# Mutating an antibody Fv against a bacterial multidrug transporter

The target is a bacterial multidrug transporter, or possibly a single domain of it. Its site combines strands, helices and a largely hydrophobic stretch at the end of the chain.

Target sequence: MAKILITGTHGVEDPTKAGLTFIAAKGAKEAGHDVTISLLGDATILMKSAVRDSIVPVGLSPLKEIFQFSVDNKMPIFI

Starting Fv: VH: EVQLVESGGGLVQPGGSLRLSCVASGLTVRDHLMSWVRQAPGKGLEWVSAIKPRTDSTYYSDSVKGRFTISRDSSMNTLYLQMDSLRVEDTAVYFCARDPFEDPDVPLVFTANFDYWGQGTLVTVSS VL: QSVVTQPPSVSAAPGQKVTISCSGGSFGPELLLVSWYQQLPGTAPKLLIYDNSGRPSGIPDRFSGSKSGTSATLDITGLQTGDEADYYCGTVDPSRRSLVFGGGTKLTVL

In silico complex, binder last:
Amino acid sequence: MAKILITGTHGVEDPTKAGLTFIAAKGAKEAGHDVTISLLGDATILMKSAVRDSIVPVGLSPLKEIFQFSVDNKMPIFI
Amino acid sequence: EVQLVESGGGLVQPGGSLRLSCVASGLTVRDHLMSWVRQAPGKGLEWVSAIKPRTDSTYYSDSVKGRFTISRDSSMNTLYLQMDSLRVEDTAVYFCARDPFEDPDVPLVFTANFDYWGQGTLVTVSS
Amino acid sequence: QSVVTQPPSVSAAPGQKVTISCSGGSFGPELLLVSWYQQLPGTAPKLLIYDNSGRPSGIPDRFSGSKSGTSATLDITGLQTGDEADYYCGTVDPSRRSLVFGGGTKLTVL
Repeated sequence: MAKILITGTHGVEDPTKAGLTFIAAKGAKEAGHDVTISLLGDATILMKSAVRDSIVPVGLSPLKEIFQFSVDNKMPIFI
Repeated sequence: EVQLVESGGGLVQPGGSLRLSCVASGLTVRDHLMSWVRQAPGKGLEWVSAIKPRTDSTYYSDSVKGRFTISRDSSMNTLYLQMDSLRVEDTAVYFCARDPFEDPDVPLVFTANFDYWGQGTLVTVSS
Repeated sequence: QSVVTQPPSVSAAPGQKVTISCSGGSFGPELLLVSWYQQLPGTAPKLLIYDNSGRPSGIPDRFSGSKSGTSATLDITGLQTGDEADYYCGTVDPSRRSLVFGGGTKLTVL
């Protein structure tokens, strides 16, 4: 088990990279690590639910669903 | 009108204990991120501890981990800081402060936007 | 493990402009959202700026904030003698799961 900081820097301008931040956090948590999330720059808009709910990354689940995993697993998010 | 009123400060010997209280009015302590922030005489601000709304997750600066415990009593609308194993370097004015960020969908979000502060209570640790 | 640095003091004449910086240091992480506080002598801090540039109700527009990369600034224009105070920036430190303040800047109006 390790302490892992996942940093996101993308929001609506790059839906796939916005989604990948939370996919990486999920993978790290499922691997048994202690996960912290940081959102910088364009990624800070993702804390607004209207923005989050509208993002569907190409070839991935909707951001709303991926994000809910981080909430359900109580990963702290710093902005 | 929002008010935060700290009490419980005083003179204590090294190794001693104190409990600080912060009584709130005009806001509900359970619903907000609440923090303790201290300021040693002639020094700057230092964040000490926070408690998250609803989940009661607690966070501590490295300087106080294992010695201080933040808690709240929703029925009394009061925030507490139990300070054990006190050291001379813990001498400071202790403020309680509120960060208004509230999002029921993201209960573990941290920001540093302290919009309301109490007047502070002085803790002096000396032998 | 970053140190948030402010100049220890700044000064300017009434009516002038002053800029106070807040930086994450050489080895620190990029600053996240930054807030600014004014502390008049013997009083609790007062929020001046939230989320890099937001201004709470009641704060005059001669106080403004901005952020670029690892540095944030507070600009105060039209300086008044009542602006003499200590000024702090605040931000979060995700690596330590903590909040952090800059060391503070003493403003003197000459």

Binder residues are marked VH or VL, and numbering runs sequentially along each chain. Every structure and every effect on binding here is a computational prediction, with nothing measured.

At the start, VH L108 and F110 in CDR-H3 form backbone hydrogen bonds with target I77, and VH F110 also bonds to target I79. VL L32, V92, P94 and R97 gather around target F78, while VL R97 forms a salt bridge with target D34. Each step mutates the running best, initially this design.

## 1. VL positions 32 and 94

What is the predicted binding outcome of L to I at position 32 together with P to E at position 94 in VL? A reduction.

VL L32 originally lies against target L40, F78 and I79, and VL P94 against target L5, S38 and F78. The variant cannot be placed reliably, so its contacts are unknown. A charge in this mostly nonpolar patch could be costly, but the effects of the two mutations cannot be separated. Neither is kept.

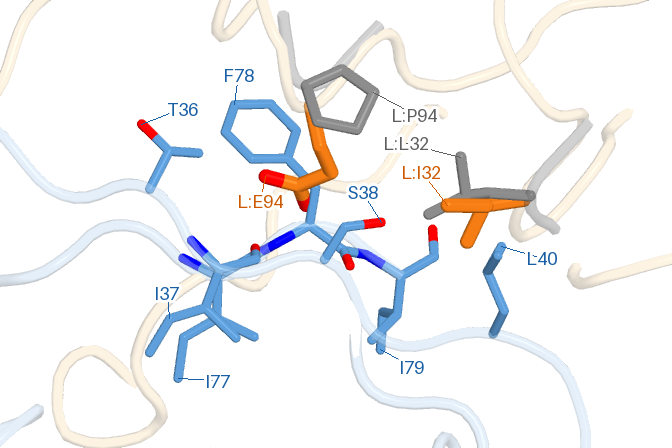
VL L to I at position 32 and P to E at position 94, laid onto the earlier pose, with old side chains gray, new ones orange and target residues, including S38, L40 and F78, blue. Only one of the repeated predictions is pictured each time, with dashes for its possible hydrogen bonds; the text follows the consensus of the predictions, so the two can differ.

## 2. VL position 94

Is the Fv a worse binder than the running best after P to F at position 94 of VL? Yes, it is predicted to bind worse.

Proline's fit against target L5, S38 and F78 gives way to an uncertain pose. Hydrophobicity alone seems insufficient: phenylalanine may be too large, and it lacks the ring that restrains the CDR-L3 backbone. Proline stays.

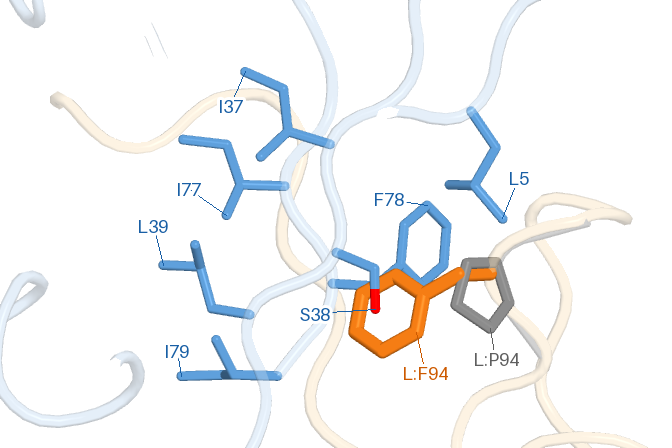
VL P to F at position 94, laid onto the earlier pose beside target L5, S38 and F78.

## 3. VL position 93

Would D to Q at position 93 of VL be a gain or a loss for binding? Neither one, by prediction.

Both side chains only graze target F78, which may be why removing the charge matters little. The starting design remains the running best.

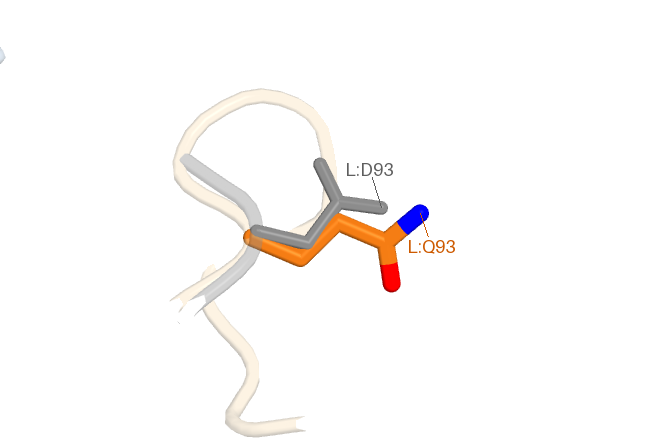
VL D to Q at position 93, with no target residue near enough to draw.

## 4. VH position 106

How does the Fv with V to F at position 106 of VH compare with the running best? It probably matches it in predicted binding.

Valine rests on target F67, while phenylalanine also reaches target M47, R52 and I77, and VH F101 now meets target M47. However, VH D105 comes close to target D53, and repulsion between these acids may offset the added packing. Valine is retained.

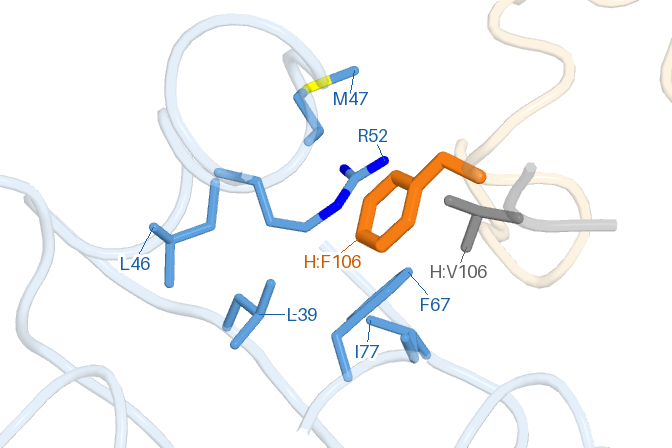
VH V to F at position 106, with target M47, R52, F67 and I77.

## 5. VL position 95

What is the computed outcome of S to D at position 95 of VL? A reduction in binding.

Serine brushes target L5, and the aspartate variant has no dependable pose. A carboxylate may be unwelcome beside leucine or may disturb CDR-L3, though so light a contact cannot settle the cause. Serine stays.

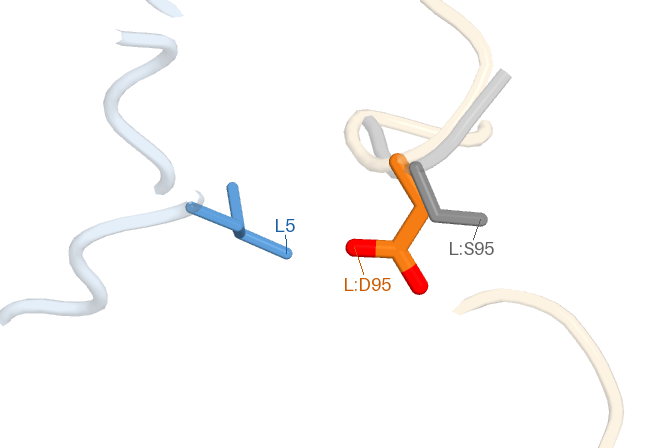
VL S to D at position 95, laid onto the earlier pose near target L5.

## 6. VH position 101

Is the Fv a worse binder after F to Y at position 101 of VH? No, it is predicted to bind better.

Phenylalanine has no consistent target contact. Tyrosine lightly touches target M47 and I79, and VH V106 gains contact with target V71. The added hydroxyl may suit a partly exposed edge and help CDR-H3 settle. This becomes the running best.

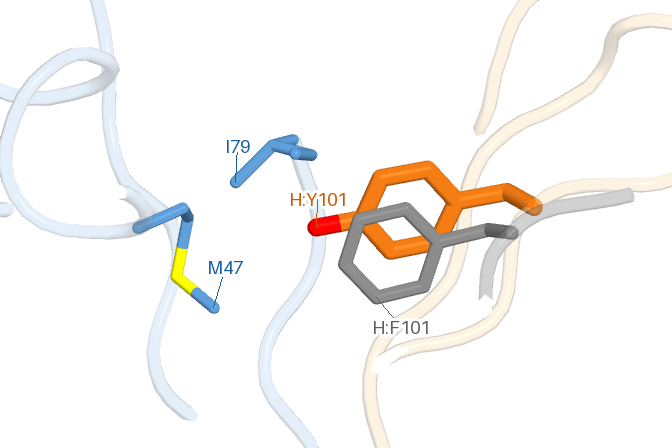
VH F to Y at position 101, with target M47 and I79.

## 7. VL position 92

Would V to T at position 92 of VL be a gain or a loss? A predicted gain.

Threonine has nearly valine's shape and preserves the contact with target F78, while VH Y101 sits more firmly against target I79. No hydrogen bond from the new hydroxyl to the target appears, so the local contacts leave the benefit unexplained. The mutation is carried forward.

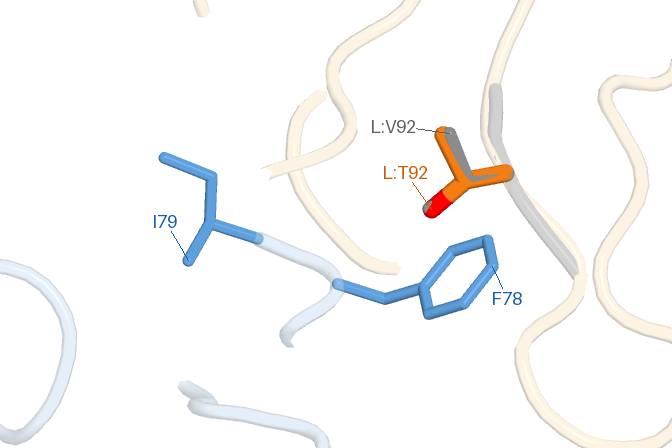
VL V to T at position 92, with target F78 and I79.

## 8. VH position 59

How does Y to V at position 59 of VH affect modelled binding? The variant probably underperforms the running best.

Tyrosine in CDR-H2 just reaches target P76, whereas the shorter valine has no steady contact. VH Y101 also loses its packing against target I79. The aromatic ring may support the rim of the interface, and it is retained.

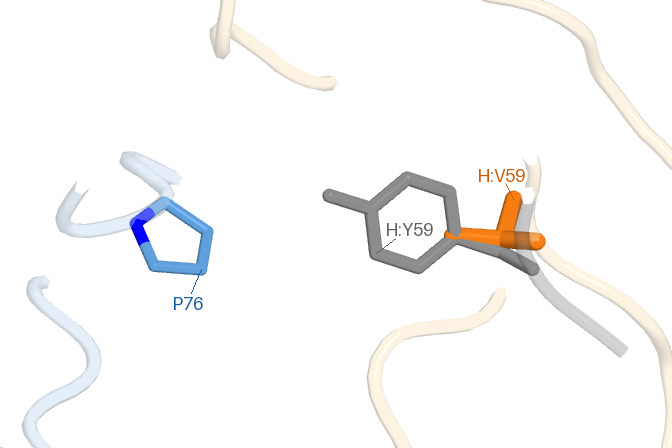
VH Y to V at position 59, with target P76.

## 9. VL position 32

What is the predicted outcome of L to Q at position 32 of VL? An improvement in binding.

Leucine offers only packing, here against target S38, L40, F78 and I79. Glutamine still lies against target F78 and I79, and adds hydrogen bonds to target S38 and the F78 backbone. Satisfying these polar groups plausibly outweighs the loss of contact between VH Y101 and target I79. Glutamine joins the running best.

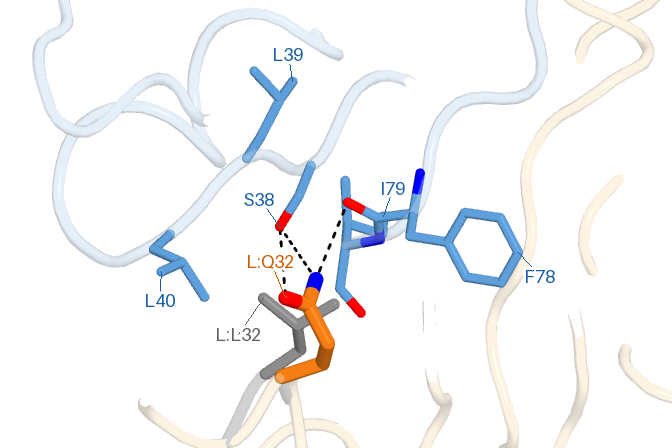
VL L to Q at position 32, with target S38, L40, F78 and I79.

## 10. VL position 32

Is the Fv a worse binder after Q to I at position 32 of VL? Yes, it is predicted to bind far worse.

Isoleucine contacts target L40 and I79 but gives up the hydrogen bonds and the packing on target F78. Since leucine does reach that ring, isoleucine's branching near the backbone may compound its lack of polarity. Glutamine stays.

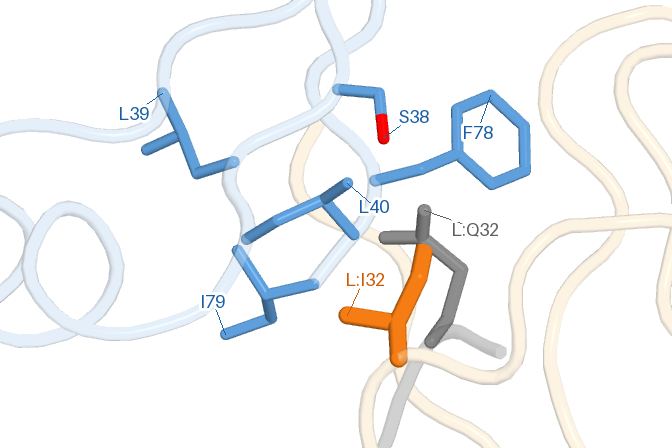
VL Q to I at position 32, with target S38, L40, F78 and I79.

## 11. VH position 110

Would F to L at position 110 of VH be a gain or a loss? A computed loss.

Phenylalanine spans target P76 and F78. Leucine keeps the backbone bonds to target I77 and I79 and the contact with F78, but misses P76. VH L108 gains target M75 as VH V106 loses target V71, suggesting that the loop shifts around the smaller side chain. The mutation is dropped.

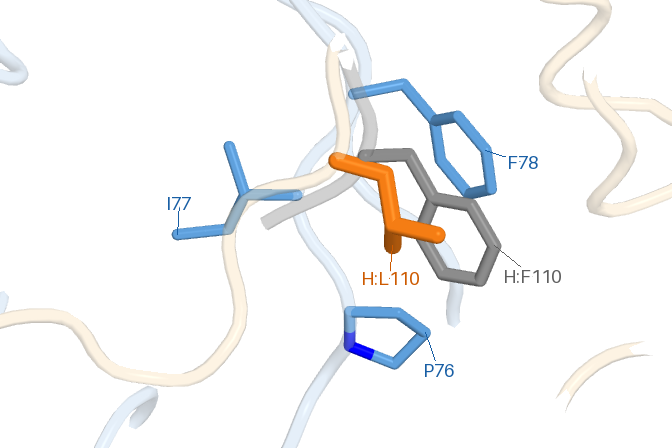
VH F to L at position 110, with target P76, I77 and F78.

## 12. VH position 110

How does the Fv with F to N at position 110 of VH compare with the running best? It probably falls short in predicted binding.

Asparagine preserves the backbone pairing and the contact with target F78, and adds a hydrogen bond to the target I77 backbone. Yet it misses target P76, and VH V106 again leaves target V71. The extra bond apparently cannot replace a broad aromatic surface, so phenylalanine stays.

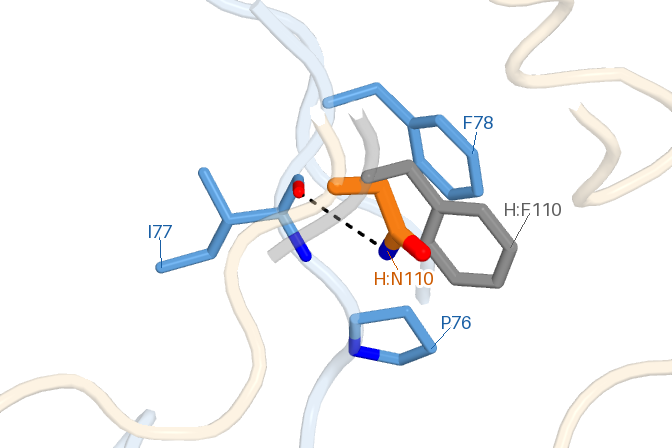
VH F to N at position 110, with target P76, I77 and F78.

## 13. VH position 52

What is the modelled binding outcome of K to P at position 52 of VH? An improvement.

Neither residue consistently touches the target, and VH V106 loses a contact with target M47, so the contacts do not explain the result. Proline might restrain CDR-H2, or removing the charge might help. The mutation is carried forward.

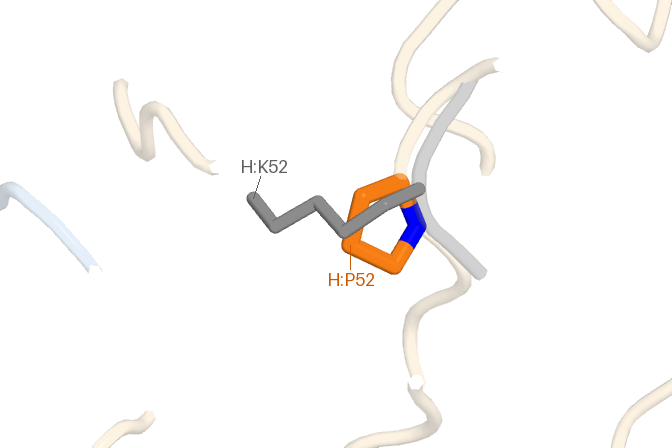
VH K to P at position 52, with no target residue near enough to draw.

## 14. VL position 95

Is the Fv a worse binder after S to G at position 95 of VL? No, it is expected to bind about the same.

Glycine skims target L5 as serine does, although VL L33 loses a backbone hydrogen bond with target I79. Serine's hydroxyl seems dispensable, which suggests that the trouble in step 5 comes from what aspartate adds. The running best is unchanged.

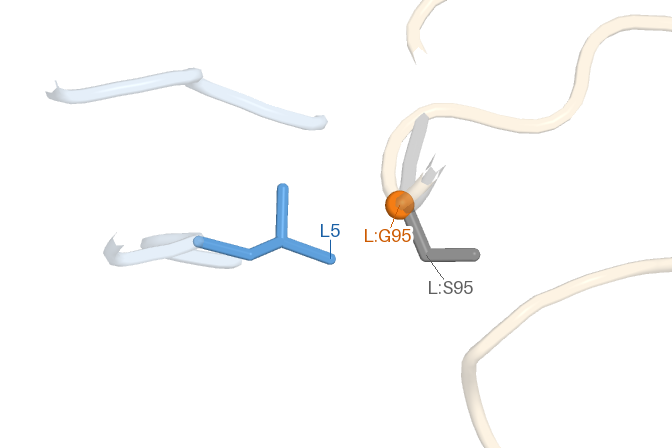
VL S to G at position 95, with target L5.

## 15. VH position 110

Would F to S at position 110 of VH be a gain or a loss? A predicted loss.

Serine maintains the backbone bonds to target I77 and I79 and still meets F78, but does not reach P76. VL L33 also loses its backbone bond to target I79. As with leucine and asparagine, a smaller side chain probably fills this space less well. Phenylalanine is retained.

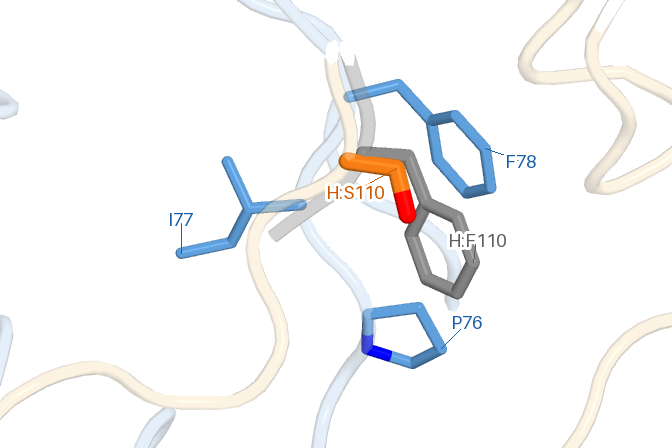
VH F to S at position 110, with target P76, I77 and F78.

## 16. VL positions 29 and 99

How do P to S at position 29 and L to I at position 99, both in VL, affect computed binding? The variant probably outperforms the running best.

Serine gives up proline's contact with target L40, and neither residue at VL position 99 steadily touches the target. Elsewhere, VH Y101 settles against target M47 and hydrogen-bonds to its backbone. VH Y59 takes over target P76 from VH F110, so that contact alone may not explain phenylalanine's value. The benefit looks indirect and cannot be assigned to either mutation. Both are kept.

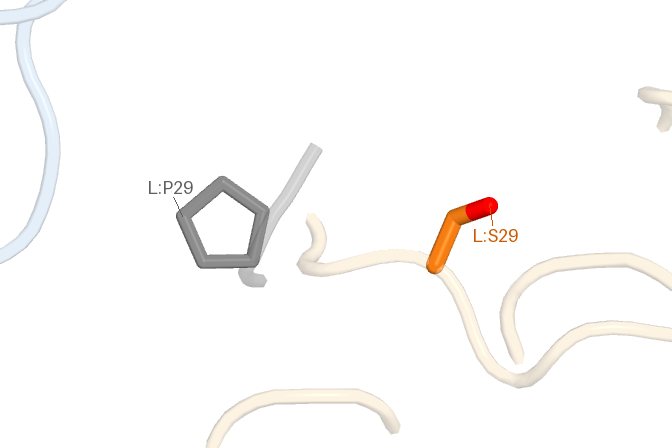
VL P to S at position 29, with the old binder laid onto the new pose and no target residue near enough to draw.

## 17. VL position 94

What is the predicted binding outcome of P to G at position 94 of VL? A large reduction.

Proline nestles against target L5, S38 and F78, whereas the glycine variant yields no trustworthy pose. Glycine removes both packing surface and backbone restraint. Together with steps 1 and 2, this suggests a need for proline's compact, rigid ring. Proline stays.

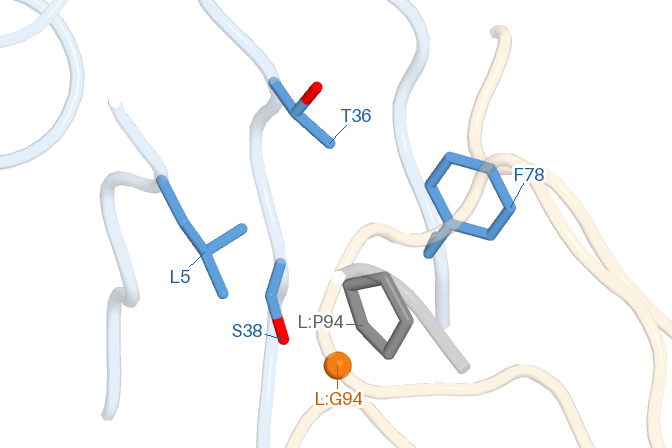
VL P to G at position 94, laid onto the earlier pose beside target L5, T36, S38 and F78.

## The resulting design

The overall best comes from step 16. It has a confidently modelled interface and is predicted to bind far better than the start. VH carries K to P at position 52 and F to Y at position 101. VL carries P to S at position 29, L to Q at position 32, V to T at position 92 and L to I at position 99.

Final Fv: VH: EVQLVESGGGLVQPGGSLRLSCVASGLTVRDHLMSWVRQAPGKGLEWVSAIPPRTDSTYYSDSVKGRFTISRDSSMNTLYLQMDSLRVEDTAVYFCARDPYEDPDVPLVFTANFDYWGQGTLVTVSS VL: QSVVTQPPSVSAAPGQKVTISCSGGSFGSELQLVSWYQQLPGTAPKLLIYDNSGRPSGIPDRFSGSKSGTSATLDITGLQTGDEADYYCGTTDPSRRSIVFGGGTKLTVL

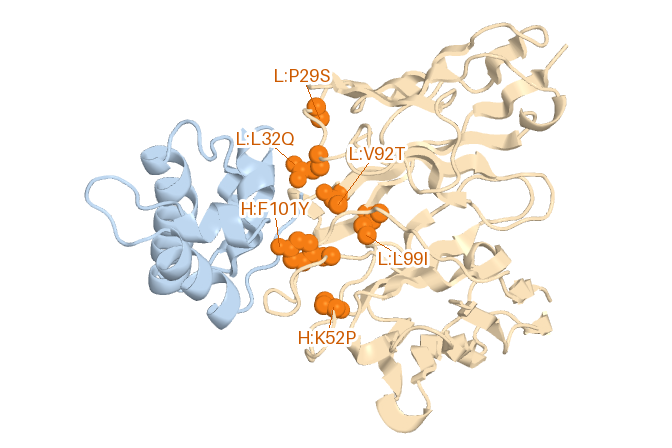
The final complex, with the target pale blue, the binder pale orange and side chains that differ from the start as orange spheres.

## What this target wants from a binder

The predictions favor a binder that pairs with the backbone of target I77 and I79, here through VH L108, VH F110 and VL L33, while enclosing target F78. Around that ring, they favor a large aromatic at VH position 110, proline at VL position 94 and threonine at VL position 92. At VL position 32 they favor glutamine, which can bond to target S38 and the F78 backbone.

At the rim, tyrosines are preferred at VH position 59, beside target P76, and VH position 101, beside target M47. Valine suffices at VH position 106, against target F67 and V71. The final model also has salt bridges from VL R97 to target D34 and from VH D103 to target R52, though no step tests them. Residues outside the contact surface can matter too, as VH P52 shows.

The predictions argue against shrinking VH F110 or Y59, replacing VL P94, and placing isoleucine at VL position 32 or aspartate at VL position 95. Extra bulk or an extra hydrogen bond does not by itself improve predicted binding: polar groups appear to help when the packing around target F78 is preserved.